The starting design was an 82-residue helical minibinder, modelled against an HTH cro/C1-type domain-containing protein from Actinomycetes.

Target sequence: MERNAELGDFLRTRRARMSPADAGVAPGGGVRRVPGLRREEVAYVAGVSTDYYTRLEQGRHPNVSEAVLDAVARALRLDDDERGHLFDLARPRTTRPRRHRVERVQRVRPEVHQMLDFLNGVSPAFVANHRQDVLAANQLARALITDWDKLPYRERNFARYVLLDPGARELYLNWREVAETVVADLRLEAGRHPDDARLNELIGEAVVKVPEFGSWWDSHRVAQCVHGTQRFQHPVVGEITLHHETLVFPADPGQTVCVYTAEPGSASAQALALLASWSAPENTAAPEPAEADPGAA

Starting binder: GDDDEDEEEKKEILREVLEDLEYAKKYGASGYGSLVDFLEEYGKDDPNLPDFDLEYIAKHPSEITDEEVREWREELEEYLEQ

A model of the two together, with the target as the first chain:
């Protein structure tokens, strides 16, 4: 069968970033001419022959045991995301019959919709799948980022917004950092879902349209987007810094909820409250006595 | 033969699309994706399928009315009865 080039490229990039000290290998007496560990050094630490590791790095070892993968992951000091990616890339690919391209609607449970509604007015929140399609979003998330409800069905995707929408470069003050994180997550998910046609279409479009994408993609950096900070220059409320977290429900393992919060008492908390008030639905009538509510402060 | 199996597979997929339309009725635009996929996959090659406006459904889902969904459901159910 053909080489597993993705596995080989991943291993090579991770070995190149390592120093002998990082791997617990004594520095040689001579000058190192290239960065990173030598193949024989990785092989030594992992407990395999140099020839075996070399074939693995060339993508020419079709059935690598979990024990070997664990040893290589430890030798390369892979983090949890990188280790998971290594196992995904090494997994034998199943040949599947041709399929029609009709996907069932990925339903968001009524209780999760209620949670999004409960959070509206307080925290922007949206539900995403593995390829970052936005399956549901509360009104505050749509006001903060983009109104996915007004977009074509196939464009309702967070990664697509960040990478391909011109407004994203103006919205995110730290756009490059956000985009690199999005690409690292797509790389991880591409390893998990190599035959996902919609994910592959998104990647293919980004390759053509986003000048930075190729170099980010070819670095083989992988990371889940589980938490972090995004800085916005919002057209209505100005500068906002928000923290985001990712929630998973055991009953819906293919879905995540991204929730945004502001530091309490900050200017960003005030800006978020203003955005919530500005975006409130008309059928939630302005509270007549709420202007004098002494408990709100 | 194989053509009969393909036709039955198509109808089975369409029954699933009809279930997804019930979800769309309650939760709006996010629920029309399987109908769009179905019409893209099968719509050009099956003259017995109703002639829906695929561009409208795919690109303007927030404008779709409950009456339109009801009419689409009726037409698709008639197709299944053939």
């Amino acid at each position: 069968m053909e080489r597993n080039a993705e596995l080989g490229d991943f291993l090579r990039t991770r070995r190149a970033r390592m120093s002998p000290a990082d791997a617990g290998v004594a520095p040689g007496g001579g000058v190192r001419r290239v960065p990173g560990l030598r193949r024989e050094e990785v092989a030594y630490v992992a407990g395999v022959s140099t020839d075996y590791y070399t074939r693995l790095e060339q993508g020419r070892h079709p059935n690598v045991s979990e024990a070997v993968l664990d040893a290589v992951a430890r030798a390369l000091r892979l983090d949890d995301d990188e280790r998971g990616h290594l196992f995904d890339l090494a997994r034998p690919r199943t040949t599947r019959p041709r399929r029609h391209r009709v996907e069932r609607v990925q339903r968001v449970r009524p209780e999760v919709h209620q949670m999004l509604d409960f959070l509206n007015g307080v925290s922007p929140a949206f539900v995403a799948n593995h390829r970052q399609d936005v399956l549901a979003a509360n009104q505050l998330a749509r006001a903060l980022i983009t109104d996915w409800d007004k977009l074509p069905y196939r464009e309702r995707n967070f990664a697509r917004y960040v990478l391909l929408d011109p407004g994203a470069r103006e919205l995110y003050l730290n756009w490059r950092e956000v985009a690199e994180t999005v690409v690292a997550d797509l790389r991880l998910e591409a390893g998990r879902h190599p035959d996902d046609a919609r994910l592959n279409e998104l990647i293919g479009e980004a390759v053509v349209k986003v000048p930075e994408f190729g170099s980010w993609w070819d670095s083989h950096r992988v990371a889940q987007c589980v938490h972090g900070t995004q800085r916005f220059q919002h057209p209505v409320v100005g500068e906002i810094t928000l923290h985001h977290e990712t929630l998973v429900f055991p009953a819906d393992p293919g879905q995540t909820v991204c929730v945004y919060t502001a530091e309490p008492g900050s200017a960003s908390a005030q800006a978020l409250a203003l955005l919530a008030s500005w975006s409130a639905p008309e059928n939630t009538a302005a509270p007549e006595p709420a202007e004098a509510d002494p408990g709100a402060a | 033969g194989d053509d009969d199996e393909d036709e039955e597979e198509k109808k089975e997929i369409l029954r699933e699309v009809l279930e997804d339309l019930e979800y769309a009725k309650k939760y709006g635009a996010s629920g029309y994706g399987s109908l769009v996929d179905f019409l893209e996959e099968y719509g050009k090659d099956d003259p017995n399928l109703p002639d829906f406006d695929l561009e409208y459904i795919a690109k303007h889902p927030s404008e779709i009315t409950d009456e339109e969904v009801r009419e689409w459901r009726e037409e698709l159910e008639e197709y299944l009865e053939q």

The binder's first helix lay along an arginine-rich target loop, with binder Glu19 and Asp20 pairing with target Arg104, and binder Tyr23 and Tyr27 reaching target His113. From the second helix, Asp37 and Glu40 formed salt bridges with target Arg154, while the third helix met the target at Pro152 and Tyr153.

All structures and effects described here were computed, with none measured in the lab. Each mutant was compared with the baseline, meaning the best design up to that point.

## Glu40Gln

Replacing binder Glu40 with glutamine reduced predicted binding. The glutamate, on the second helix, had formed a salt bridge with target Arg154. Glutamine still hydrogen-bonded to that arginine, but without a negative charge it was probably a weaker partner. Nearby, binder Asp37 also lost its hydrogen bond to the backbone of target Glu103. Glu40 stayed.

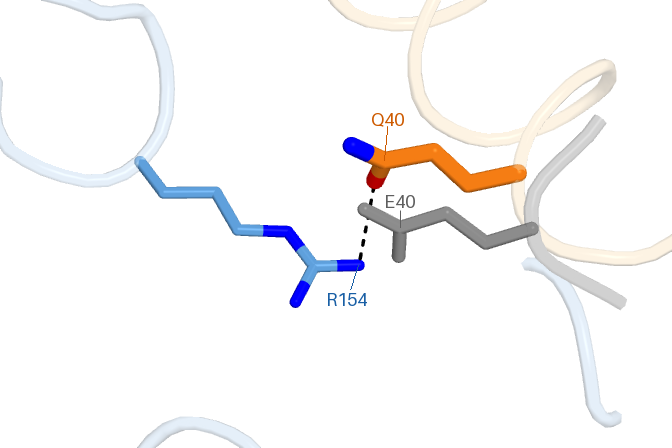
Glu40Gln beside target Arg154, with the old side chain in gray, the new one in orange and the target residue in blue. Dashes in these pictures mark polar contacts in a single prediction; some don't hold up in repeat predictions, and the text doesn't count them.

## Ala58Val

Predicted binding was reduced by Ala58Val, in the binder's third helix. Alanine had shared a backbone-to-backbone hydrogen bond with target Tyr153. Valine gave this up and rested against target Pro152, which binder Lys59 no longer touched. The branched side chain may have held the two backbones apart, and the replacement was dropped.

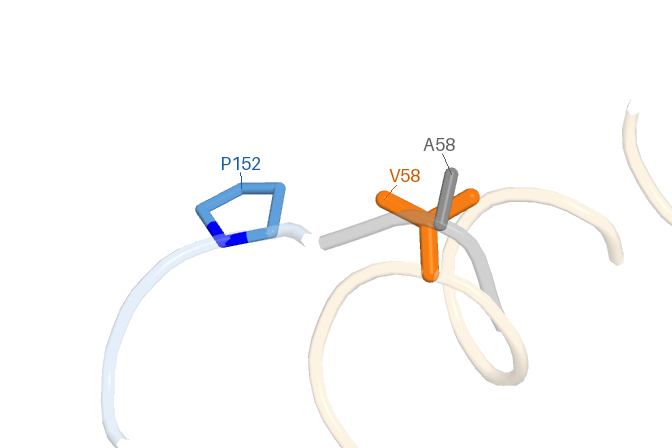
Ala58Val shown with target Pro152.

## Ser30Asn

With Ser30Asn in the binder's second helix, predicted binding was essentially unchanged. Serine had only grazed target Val105, Leu135 and Arg156, whereas asparagine hydrogen-bonded to Arg156 and the backbone of Leu135. Polar groups must give up bonds with water to pair at an interface, which could explain the lack of a net gain. The baseline kept its serine.

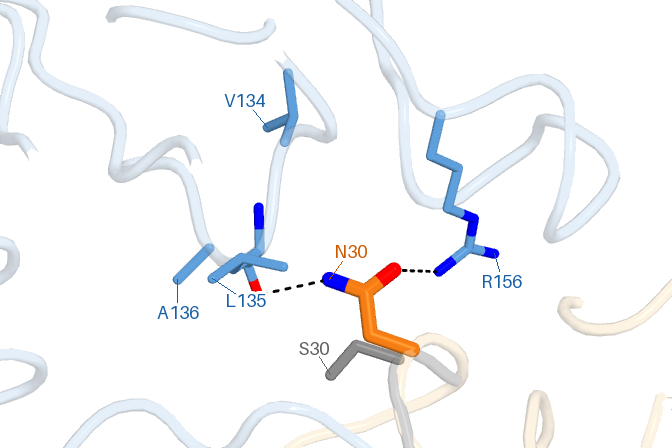
Ser30Asn among target Val134, Leu135, Ala136 and Arg156.

## Phe38Tyr

The Phe38Tyr replacement, also in the second helix, left predicted binding about the same. Either ring lay against target Val102, and tyrosine's added hydroxyl found no hydrogen-bond partner on the target. Binder Asp37 gained a hydrogen bond to target Tyr153 without evident benefit, so phenylalanine remained.

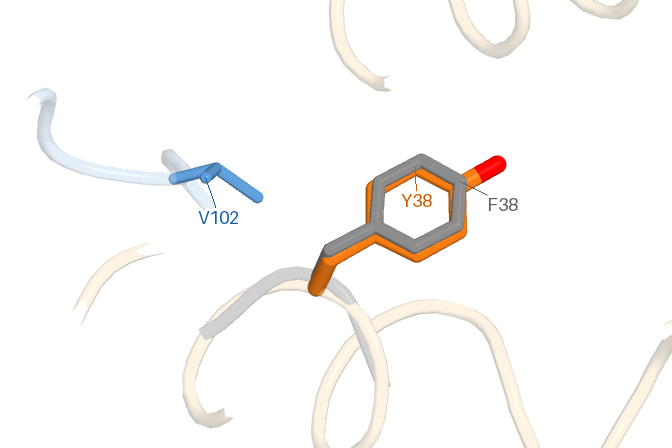
Phe38Tyr next to target Val102.

## Glu16Asp

Shortening binder Glu16 to aspartate made no appreciable difference to predicted binding. This first-helix position stayed in contact with target Arg104 and added a salt bridge to it. Elsewhere, binder Tyr27 reached target Pro110 while binder Phe38 lost touch with target Val102. Since the arginine already had acidic partners, another may have offered little. The mutant was not carried forward.

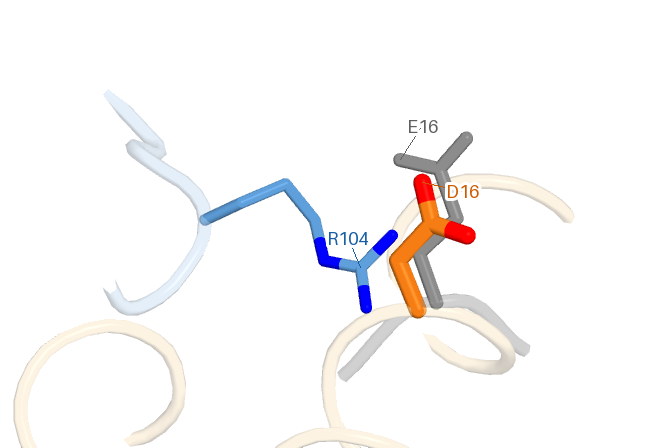
Glu16Asp alongside target Arg104.

## Asp20Trp

Asp20Trp, in the binder's first helix, greatly reduced predicted binding. Aspartate had nestled against target Arg104 and Val105, forming salt bridges with Arg104 and Arg107 and a hydrogen bond to the Val105 backbone. The mutant could not be placed reliably on the target, so its contacts were unknown. Most likely, a large neutral ring could neither fit this spot nor replace its polar interactions. Asp20 was retained.

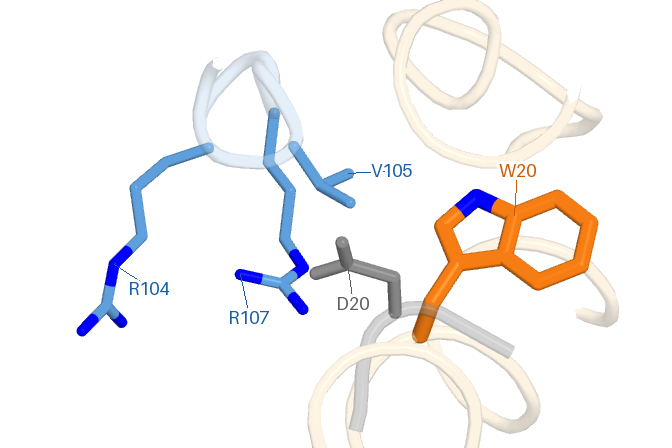
The Asp20Trp site with target Arg104, Val105 and Arg107.

## Glu16Arg

When binder Glu16 became arginine, predicted binding was reduced. The new side chain still lay against target Arg104, but now brought a positive charge close to it. Binder Glu19 and Asp20 both lost their salt bridges to that residue, and binder Ile13 parted from target His100. Repulsion seems to have outweighed the contacts gained elsewhere with target Pro110 and Tyr153. The starting design remained the baseline.

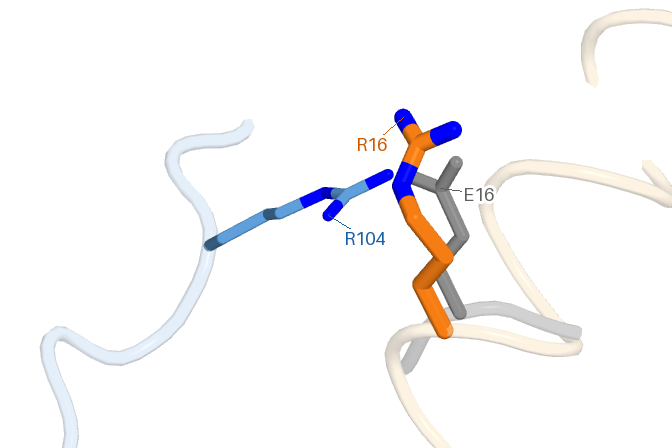
Glu16Arg shown with target Arg104.

## Ser34Asp

Predicted binding was sharply reduced by Ser34Asp, in the binder's second helix. The small serine had sat against target Arg104, and no dependable binding arrangement emerged for the mutant. An acid beside an arginine might look attractive, but aspartate is larger than serine and costly to bury. Crowding or a poorly placed charge were possible causes, though no contacts could confirm either. Serine stayed.

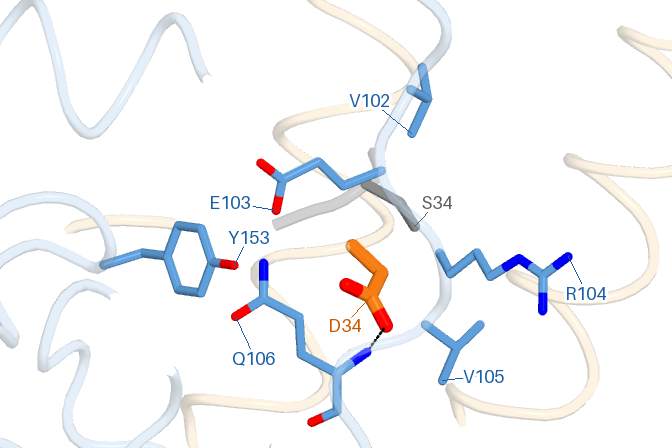
The Ser34Asp site with target Val102 through Gln106 and Tyr153.

## Glu16Trp

Putting tryptophan in place of binder Glu16 improved predicted binding. It kept the contact with target Arg104 and extended to target His100, although binder Phe38 came away from target Val102. A broad aromatic ring can lie against the flat groups of arginine and histidine. That extra coverage, without a repelling charge, plausibly explained why tryptophan helped where aspartate and arginine had not. This mutant became the baseline.

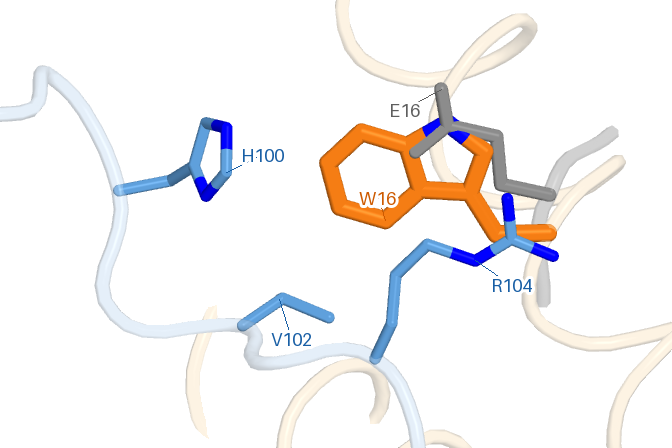
Glu16Trp with target His100, Val102 and Arg104.

## Glu75Lys

The charge reversal Glu75Lys left predicted binding effectively unchanged. Neither residue at this position in the binder's fourth helix made lasting contact with the target, which probably explained the indifference. Binder Glu41 picked up a contact with target Val102, but the baseline continued with Glu16Trp alone.

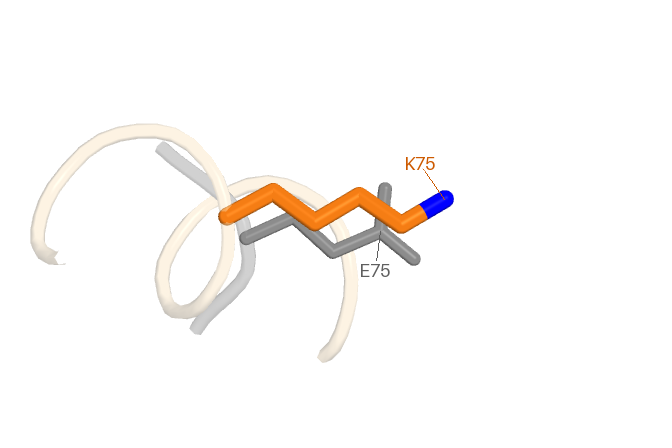
Glu75Lys, with no target residue near enough to be drawn.

## Glu19Phe

Glu19Phe, in the binder's first helix, reduced predicted binding. Glutamate had made a salt bridge with target Arg104 and, through its own backbone, a hydrogen bond to target Arg107. Phenylalanine instead met target Pro110 and the stretch from Glu291 to Pro294, and the binder shifted its position.

Some new contacts formed, but binder Trp16 left target Arg104, binder Ile13 left target His100, and binder Glu9 lost a salt bridge with target Arg99. The ring's new surroundings apparently did not make up for the disruption along the loop, and Glu19 was kept.

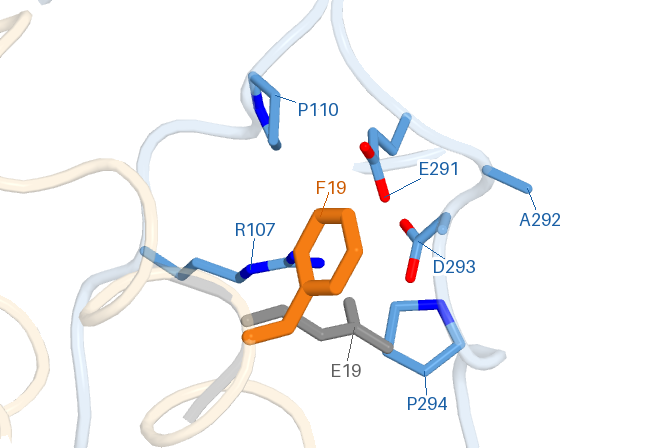
Glu19Phe, with the old binder overlaid on the new pose, near target Arg107, Pro110 and Glu291 through Pro294.

## Ala29Leu

Enlarging binder Ala29 to leucine reduced predicted binding. At this second-helix position, the alanine backbone had hydrogen-bonded to target Arg156. Leucine lost that bond and leaned on target Asp149 and Arg156. A greasy side chain against charged residues was probably a poor exchange, and the mutant was set aside.

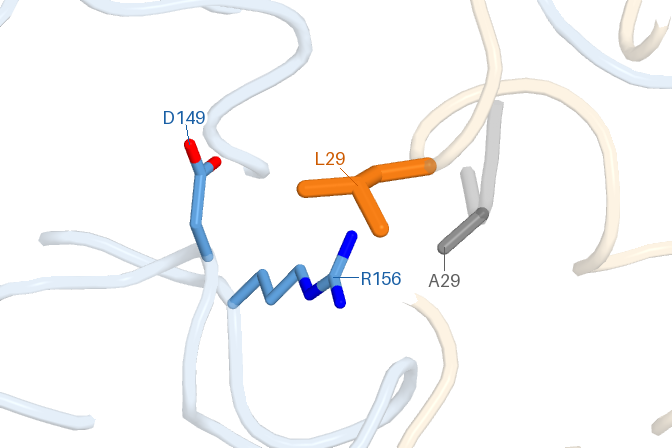
Ala29Leu beside target Asp149 and Arg156.

## Lys25Leu

Predicted binding improved with Lys25Leu, in the binder's first helix. Neither lysine nor leucine engaged the target consistently, so direct contacts did not explain the result. Binder Glu19 did gain a salt bridge with target Arg107, and leucine may have steadied the helix, but that link was speculative. The replacement joined Glu16Trp in the baseline.

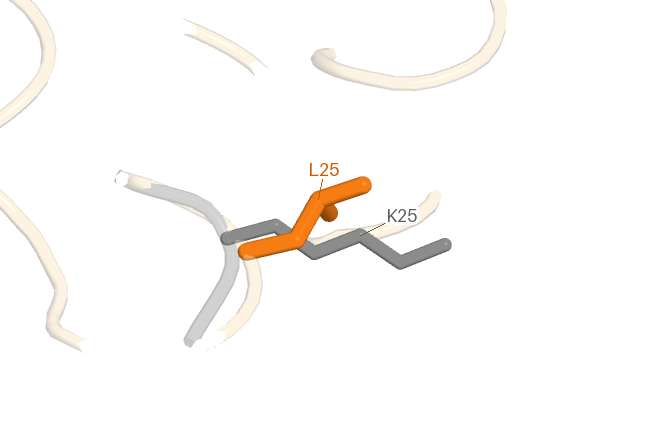
Lys25Leu, with no target residue close enough to appear.

## Ser30Glu

Changing binder Ser30 to glutamate improved predicted binding. Where serine had only brushed the target, glutamate hydrogen-bonded to target His113 and fitted against His113, Leu135 and Ala136. Along the same helix, binder Ala29 gained contact with target Asp149, and binder Val36 with target Tyr153. Asparagine had added hydrogen bonds here without benefit, albeit on an earlier baseline, so glutamate's charge or its reach to the histidine may have made the difference. The replacement was kept.

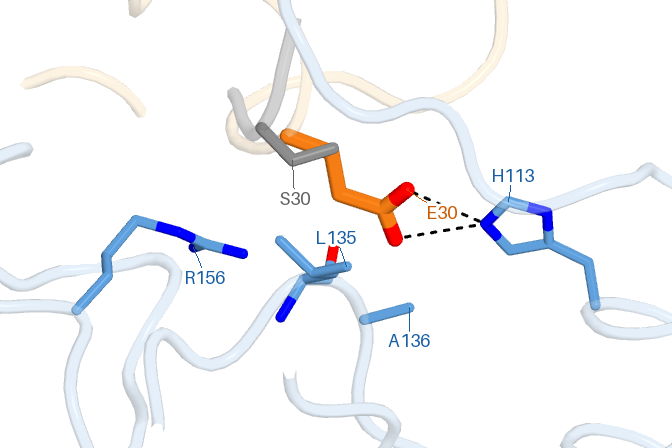
Ser30Glu among target His113, Leu135, Ala136 and Arg156.

## The resulting design

The best design was Glu16Trp+Lys25Leu+Ser30Glu. Its predicted binding was greatly improved over the start, and its interface was modelled with confidence.

Final binder: GDDDEDEEEKKEILRWVLEDLEYALKYGAEGYGSLVDFLEEYGKDDPNLPDFDLEYIAKHPSEITDEEVREWREELEEYLEQ

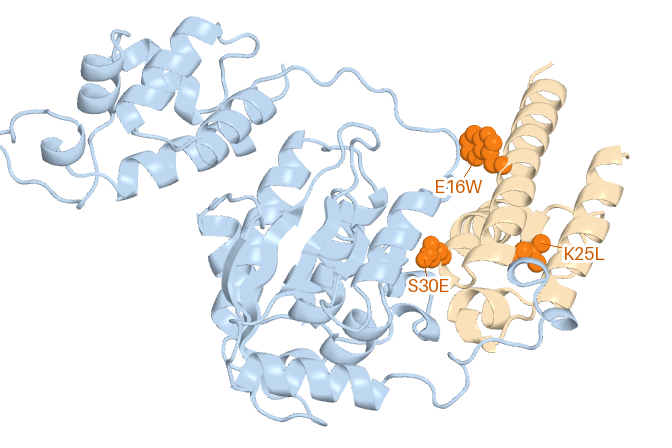
The whole final complex, with the target in pale blue, the binder in pale orange and the side chains of Glu16Trp+Lys25Leu+Ser30Glu as orange spheres.

## What this target wants

The predictions favored acidic binder residues facing the target's arginines: Glu19 at Arg104 and Arg107, Asp20 at Arg107 and the Val105 backbone, and Glu40 at Arg154. They also favored a large aromatic at binder position 16, spanning target His100 and Arg104, and a glutamate at position 30 that reached target His113. Leucine was preferred to lysine at binder position 25, for unclear reasons. Binder Ile13, Tyr23, Tyr27 and Asp37 contacted the target in both the starting and final designs, but were never varied.

The predictions argued against removing the charge at binder position 40, trading the acids at 19 or 20 for aromatics, or putting a positive charge at 16. They also preferred the binder's small Ala29, Ser34 and Ala58 to the larger residues tried. Even on this arginine-rich surface, extra negative charge was no general recipe: it improved predicted binding at position 30 and greatly reduced it at 34.